# Side-chain replacements in a minibinder against a freshwater metagenome protein

The target is an unannotated protein from a freshwater metagenome, or possibly one domain of it.

Target sequence: MGTPRKCPDCGTKLVPIVFGMPGPELFDQARQGNVILGGCCIMPINPTRGCTQCGWEYMPPPTDEFEEQYLRELLSRDE

Starting binder: SKFLRYKIMFEMNKFFRKFARVNLEAALEIDKKMHAEAMEVFKDKDSEESYKKAYKILEKYKKEALEKYGFDYPNN

Predicted complex (target, then binder):
Amino acid sequence: MGTPRKCPDCGTKLVPIVFGMPGPELFDQARQGNVILGGCCIMPINPTRGCTQCGWEYMPPPTDEFEEQYLRELLSRDE
Amino acid sequence: SKFLRYKIMFEMNKFFRKFARVNLEAALEIDKKMHAEAMEVFKDKDSEESYKKAYKILEKYKKEALEKYGFDYPNN
């Protein structure tokens, strides 16, 4: 039902992924390993928690038809 | 596709996060330049041509990360 608290690959506690240009406090939190900086641009769907040990990331499920289509486009492969 | 800009920027963010785990300050420096260049490409039109240009920008900064900082970003 809710967002997972631990990494399914290694069991380590997941930390929030925070997007946008970080200010000094957020940068310090990232250096301490308390958050993951997500990147400067916010997308319609983003991973919201991640594992600092192995890099596993939680992608929340889509909530409407637009998000479903967006996610389908992101996950499509050129094969 | 109407999601081309989001698709490449999602990939740029993903590259950033993987690089940031190794070298946070270098990743931030590269991320600023990379996204500024990509935004300029999409300024006029969100097209397949714009997507191809932005993809080349992503590849350029992956190469810079390797050559300047020793970060070999895994890709397929």

All structures and outcomes here are computed, not measured by experiment.

## 1. Phe10Tyr and Asn76Gln

Phe10Tyr with Asn76Gln is predicted to be favorable for binding. In binder helix 1, Tyr10 keeps the old ring's contacts with target Met43 and Leu74 but leaves Met59. Binder Met9 and Asn13 gain packing against target Cys41, and Asn13 also reaches target Phe19. The binder's last residue, 76, has no lasting contact in either form, so tyrosine is the likelier contributor, though it is not tested alone. This mutant becomes the running best.

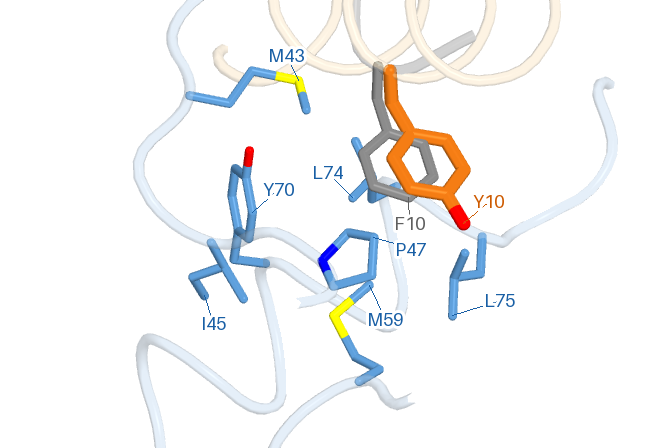
Phe10Tyr near target Met43, Met59 and Leu74, with the old side chain gray, the new one orange and target residues blue. Dashes in these pictures mark polar contacts in a single prediction; only those that persist from model to model count as bonds in the text.

## 2. Ser1Tyr and Lys32Trp

The modeled complex suggests that Ser1Tyr with Lys32Trp greatly loosens binding versus the running best. At the binder's N-terminus, tyrosine loses serine's hydrogen bond to target Glu73. In helix 2, Trp32 lies against target Met21 just as lysine does, so its bulk finds no new partner. Binder Asn13 also loses its packing against target Phe19 and Cys41. Neither replacement is kept.

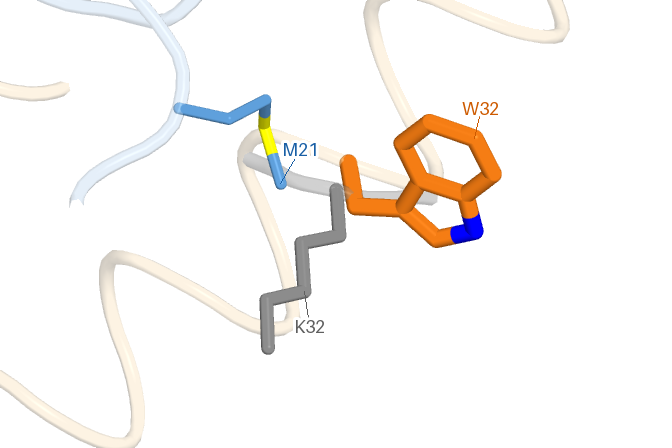
Lys32Trp beside target Met21.

## 3. Tyr10Met and Arg21Lys

Carrying Tyr10Met and Arg21Lys, the binder forms a predicted interaction that roughly matches that of the running best. Methionine touches target Met43 and Leu74 as tyrosine does, suggesting that a ring is not essential here. Further along helix 1, Lys21 gives up packing against target Cys54 and Gly55 but hydrogen-bonds to the backbone of Thr52 as well as Gln53. The running best stands.

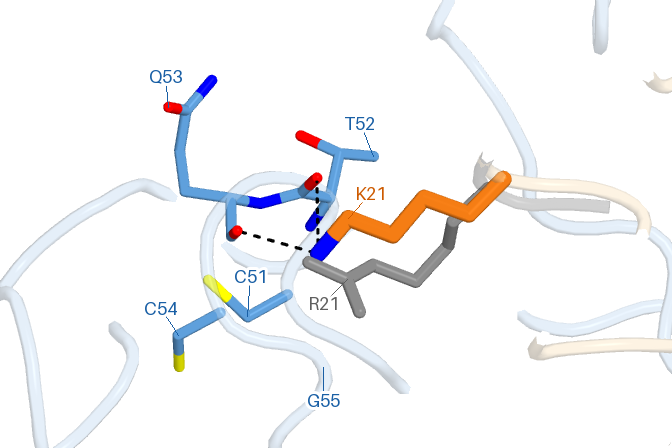
Arg21Lys beside the target stretch from Cys51 to Gly55.

## 4. Met9Glu and Leu24Val

Met9Glu with Leu24Val is worth a look, because it is predicted to impair binding severely. In binder helix 2, Leu24 spans target Phe27, Ala30, Arg31 and Leu37, whereas the shorter valine reaches only Phe27. In helix 1, Glu9 keeps target Cys41 but loses Met43. Reduced packing and a charge in nonpolar surroundings could both be costly. The pair is dropped.

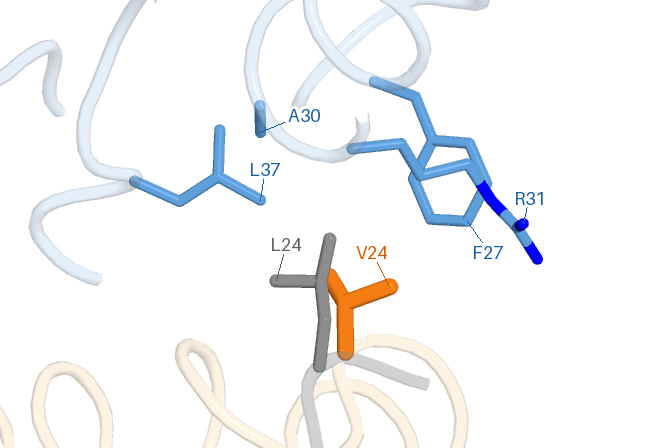
Leu24Val with target Phe27, Ala30, Arg31 and Leu37.

## 5. Tyr10Pro and His35Gln

The Tyr10Pro and His35Gln mutant, set against the running best, is a weaker binder in the model. Pro10 retains target Met43 but not Leu74, and probably strains helix 1 because proline lacks a backbone hydrogen-bond donor. In helix 2, Gln35 keeps histidine's contact with target Cys40 but loses Cys41. Neither goes forward.

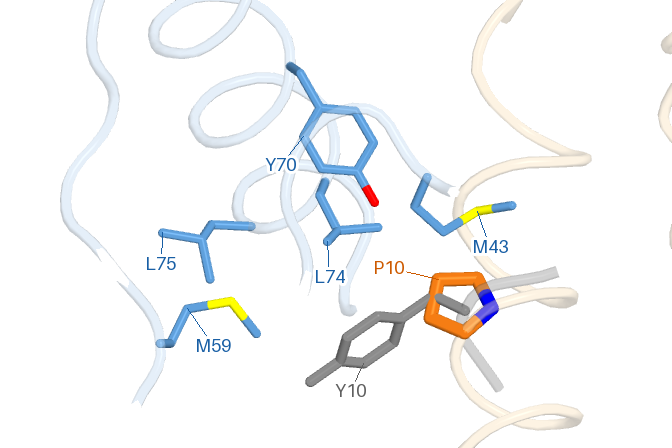
Tyr10Pro near target Met43 and Leu74.

## 6. Arg17Gln and Leu28His

For Arg17Gln with Leu28His, the computed effect on binding is favorable. In helix 1, Gln17 preserves the hydrogen bond to the target's Gly38 backbone, but gives up Ile36 and the salt bridge to Glu57. Binder Lys14 takes over that bridge, while binder Lys7 pairs with target Glu73. In helix 2, His28 rests against target Pro22 and Phe27, like leucine. Its flat ring may suit these cyclic side chains, but the contacts do not say which replacement helps. Both enter the running best.

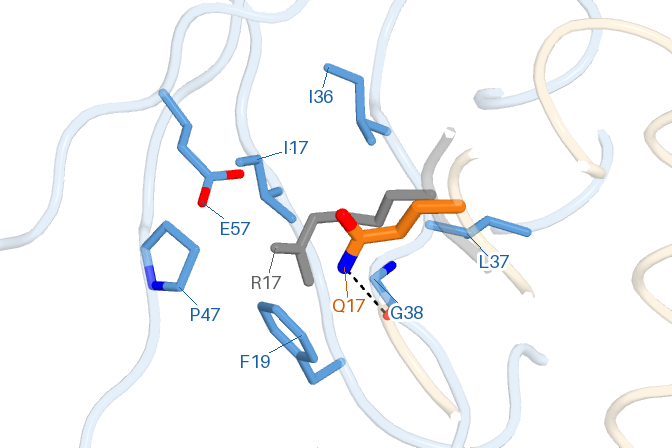
Arg17Gln near target Ile36, Gly38 and Glu57.

## 7. Gln17Arg and Glu48Lys

Modeling suggests that Gln17Arg with Glu48Lys leaves binding about level with the running best. Arg17 recovers target Ile36 and Glu57, while the salt bridges from binder Lys7 and Lys14 disappear, which looks like an even trade. Position 48, in binder helix 3, makes no consistent target contact with either charge. The running best keeps Gln17 and Glu48.

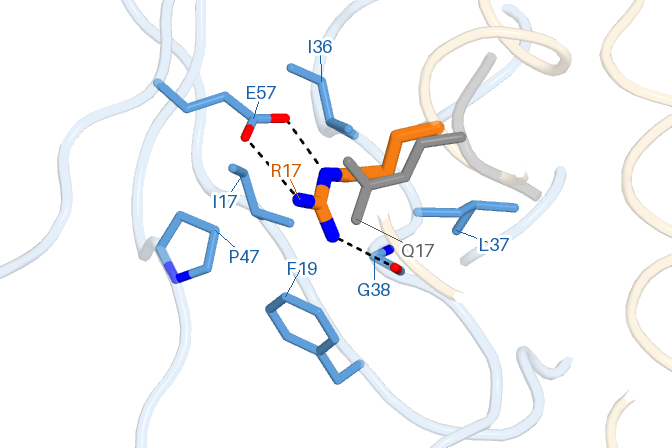
Gln17Arg near target Ile36, Gly38 and Glu57.

## 8. Phe3His and Tyr10Trp

With Phe3His and Tyr10Trp, the binder's modeled interaction is weaker than that of the running best. Phe3, in the binder's opening loop, lies across target Phe66, Gln69, Tyr70 and Glu73, while the smaller, more polar histidine holds only Glu73. Trp10 adds target Met43, Pro47 and Met59 to the existing Leu74 contact. The loss at position 3 may outweigh that gain, or tryptophan may itself fit poorly. Both are discarded.

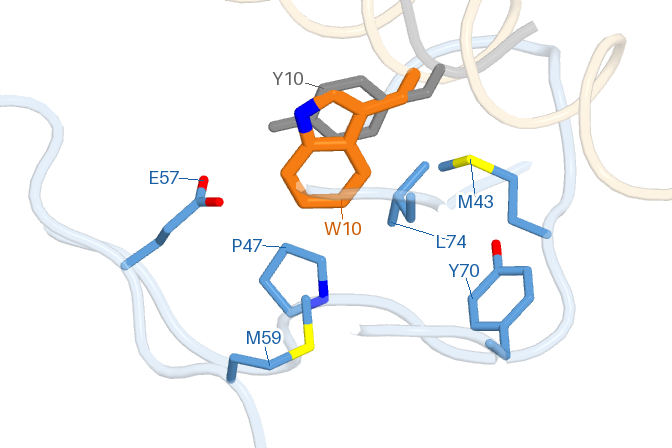
Tyr10Trp among target Met43, Pro47, Met59 and Leu74.

## 9. Lys2Tyr and Arg21His

Lys2Tyr with Arg21His deserves a look, because it impairs predicted binding. In the binder's opening loop, Tyr2 loses lysine's hydrogen bond to target Gln69. Binder Arg21 bonds to the backbone of target Thr52 and Gln53 in the running best, but histidine manages only Thr52, plausibly because it is shorter. The salt bridge from binder Lys7 to target Glu73 also goes. The running best is unchanged.

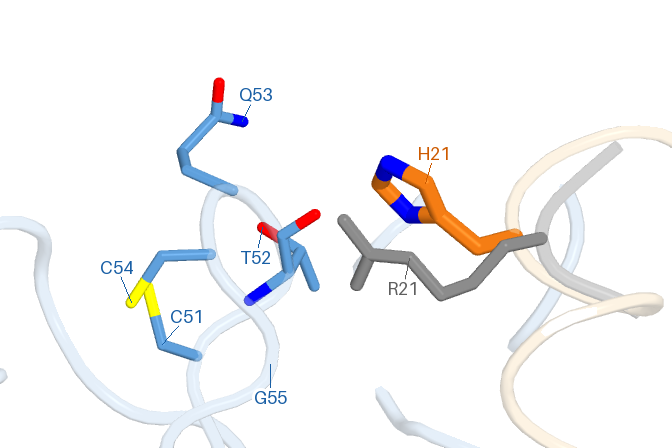
Arg21His beside target Thr52 and Gln53.

## 10. Lys2Arg, Tyr6Arg and Tyr10Lys

The Lys2Arg, Tyr6Arg and Tyr10Lys mutant is expected to bind far more weakly than the running best. It cannot be placed reliably on the target, so its contacts are unknown. In the running best, Lys2 bonds to target Gln69, Tyr6 in helix 1 covers target Met43, Pro44 and Tyr70, and Tyr10 meets target Leu74. Two positive charges facing that largely nonpolar patch are a plausible cause. None of the three is retained.

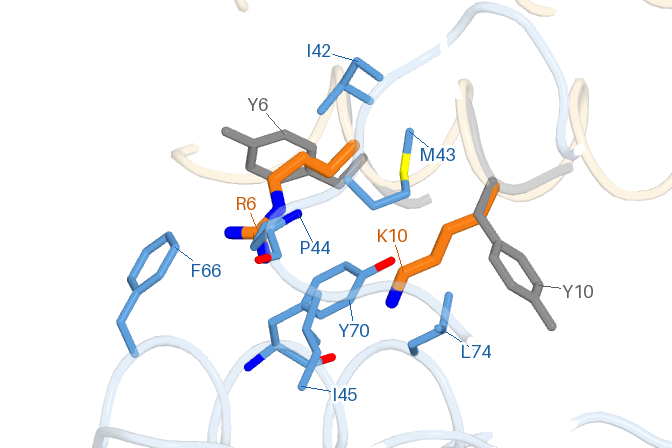
Tyr6Arg and Tyr10Lys laid onto the earlier design's pose, near target Met43, Pro44, Tyr70 and Leu74.

## 11. Phe16His and Leu24Pro

For Phe16His with Leu24Pro, the prediction is strongly unfavorable. In helix 1, Phe16 lies over target Leu37, Gly38 and Gly39, where the glycines let a ring approach the backbone. Histidine gains a hydrogen bond to the Leu37 backbone but packs against only Gly39. Binder Pro24 keeps target Phe27 and Arg31, loses Ala30 and may distort helix 2. Both are left behind.

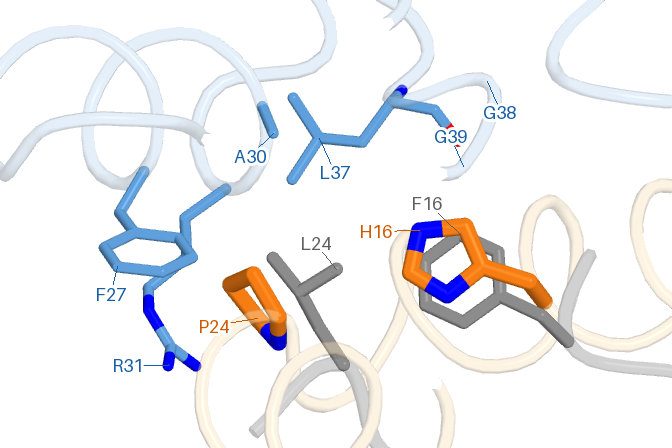
Leu24Pro and Phe16His with target Phe27, Ala30, Arg31 and Leu37 to Gly39.

## 12. Lys14Arg and Glu25Met

The modeled complex indicates that Lys14Arg with Glu25Met loosens binding sharply versus the running best. In helix 2, Met25 still touches target Phe27 but cannot form glutamate's salt bridge with target Arg31. In helix 1, Arg14 keeps the positive charge yet loses the bridge to target Glu57. Losing these charge pairs probably matters, though their shares cannot be separated. The mutant is set aside.

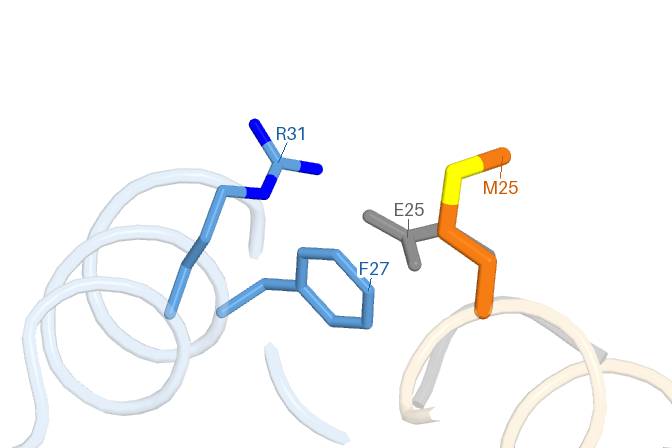
Glu25Met beside target Phe27 and Arg31.

## 13. Gln17Arg, Tyr55Met and Pro74Asp

Carrying Gln17Arg, Tyr55Met and Pro74Asp, the binder forms a stronger predicted interaction than the running best does. Arg17 again adds target Ile36 and takes the Glu57 salt bridge from binder Lys14. Binder Lys7 moves from target Glu73 to hydrogen-bond with Ser76, and binder Met9 gains target Ile42.

Binder positions 55, in helix 3, and 74, in the tail, have no lasting target contact before or after. Since Gln17Arg brings no net gain in mutant 7, they may help indirectly, but the contacts do not show how. All three join the running best.

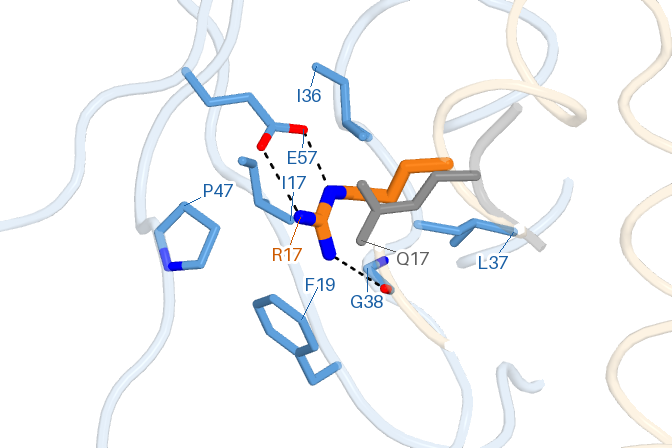
Gln17Arg with target Ile36, Gly38 and Glu57.

## 14. Tyr6Leu and Leu24Met

Tyr6Leu with Leu24Met is worth examining, because it impairs computed binding. Leu6 holds target Pro44 and Tyr70 but loses Met43. Met24 keeps target Phe27, Ala30 and Arg31 and adds Leu37, so extra reach does not rescue the pair. The missing ring at position 6 is a reasonable suspect, although methionine's flexibility could also cost something. Neither is adopted.

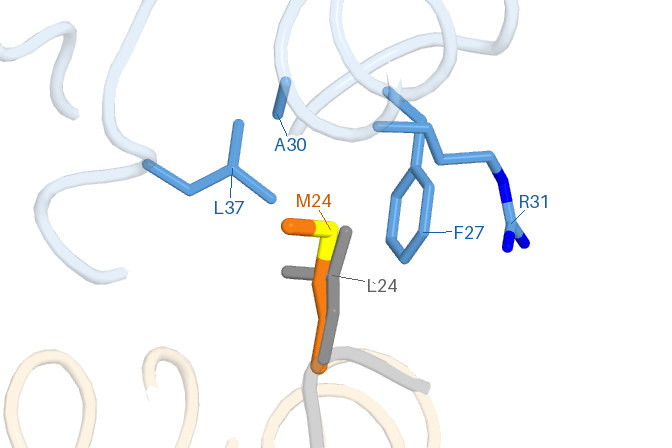
Leu24Met with target Phe27, Ala30, Arg31 and Leu37.

## 15. Leu24Ala and Lys32Gln

The Leu24Ala and Lys32Gln mutant, set against the running best, is predicted to be a much weaker binder. Ala24 loses target Ala30 and Arg31 and retains only Phe27, echoing valine in mutant 4. Gln32 only grazes target Met21, where lysine's long chain rests. Shortening both side chains probably loosens the packing of helix 2. The running best stays.

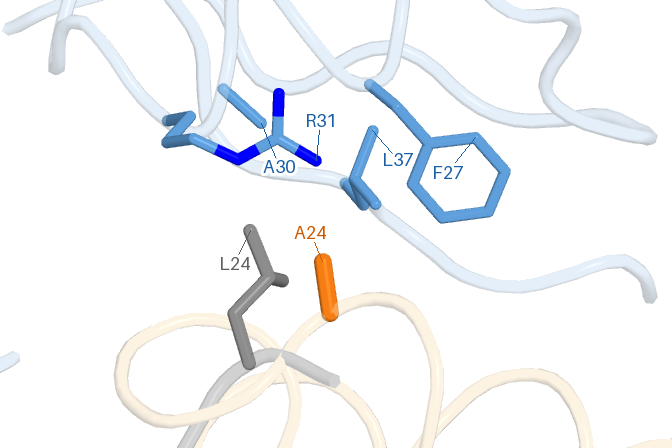
Leu24Ala near target Phe27, Ala30 and Arg31.

## 16. Phe16Tyr and Arg21Ser

Phe16Tyr with Arg21Ser is computed to be strongly unfavorable. Tyr16 covers the same target stretch as phenylalanine, Leu37 to Gly39. Ser21 loses arginine's hydrogen bond to the target's Gln53 backbone and its packing against Cys54 and Gly55. Serine's short reach is the more visible explanation, though burying tyrosine's hydroxyl could add a penalty. Both are dropped.

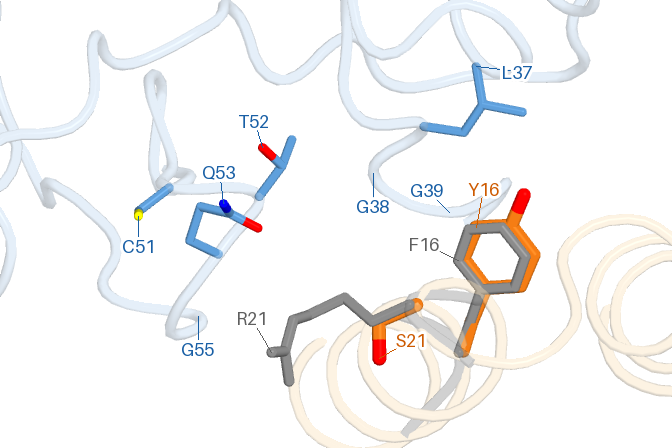
Phe16Tyr and Arg21Ser with target Leu37 to Gly39, Thr52 and Gln53.

## 17. Asn13Ile and His28Gln

The model suggests that Asn13Ile with His28Gln greatly loosens binding versus the running best. In helix 1, Asn13 nestles among target Phe19, Gly38, Gly39 and Cys41 and hydrogen-bonds to the Cys41 backbone. Isoleucine's side chain cannot make that bond and touches only target Cys41 and Met43. Gln28 retains histidine's contacts with target Pro22 and Phe27, which points toward position 13 without proving it. Neither is kept.

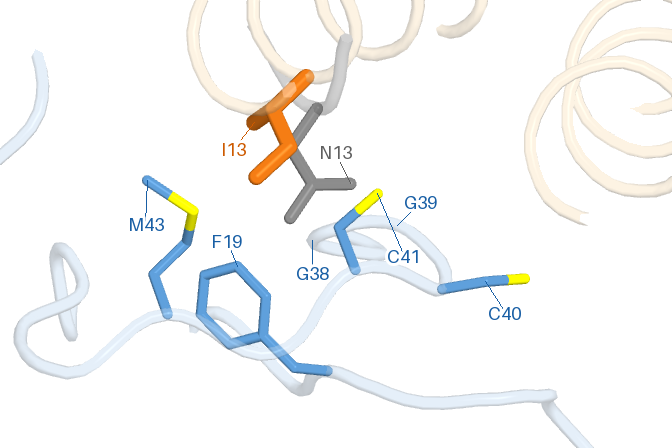
Asn13Ile among target Phe19, Gly38, Gly39, Cys41 and Met43.

## The overall best design

Mutant 13 is the overall best, with far better predicted binding than the start. Its net replacements are Phe10Tyr, Leu28His, Tyr55Met, Pro74Asp and Asn76Gln.

Final binder: SKFLRYKIMYEMNKFFRKFARVNLEAAHEIDKKMHAEAMEVFKDKDSEESYKKAMKILEKYKKEALEKYGFDYDNQ

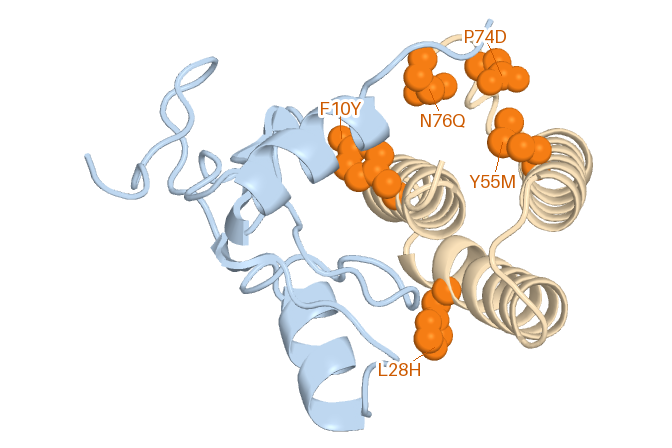
The whole final complex, with the target pale blue, the binder pale orange and side chains that differ from the start as orange spheres.

## What this target wants from a binder

Every mutant combines replacements, so preferences at single positions are inferences.

Against the target surface around Met43, Tyr70 and Leu74, the predictions favor sizable, uncharged binder side chains: Phe3, Tyr6, Met9 and Tyr10, with methionine apparently tolerated at 10.

Along the target's loops, they favor binder Phe16 for packing, plus hydrogen-bond donors that reach the backbone. These are Asn13 for target Cys41, arginine or glutamine at 17 for target Gly38, and arginine or lysine at 21 for target Gln53.

In binder helix 2, they favor Leu24 and His28 around target Phe27, Glu25 paired with target Arg31, and Lys32 against target Met21. Binder Asp31 bonds to the target's Cys40 backbone but is never varied.

The predictions argue against proline in the binder's contacting helices, charges at positions 6, 9 and 10, short side chains at 21 and 24, and nonpolar replacements at 13 and 25.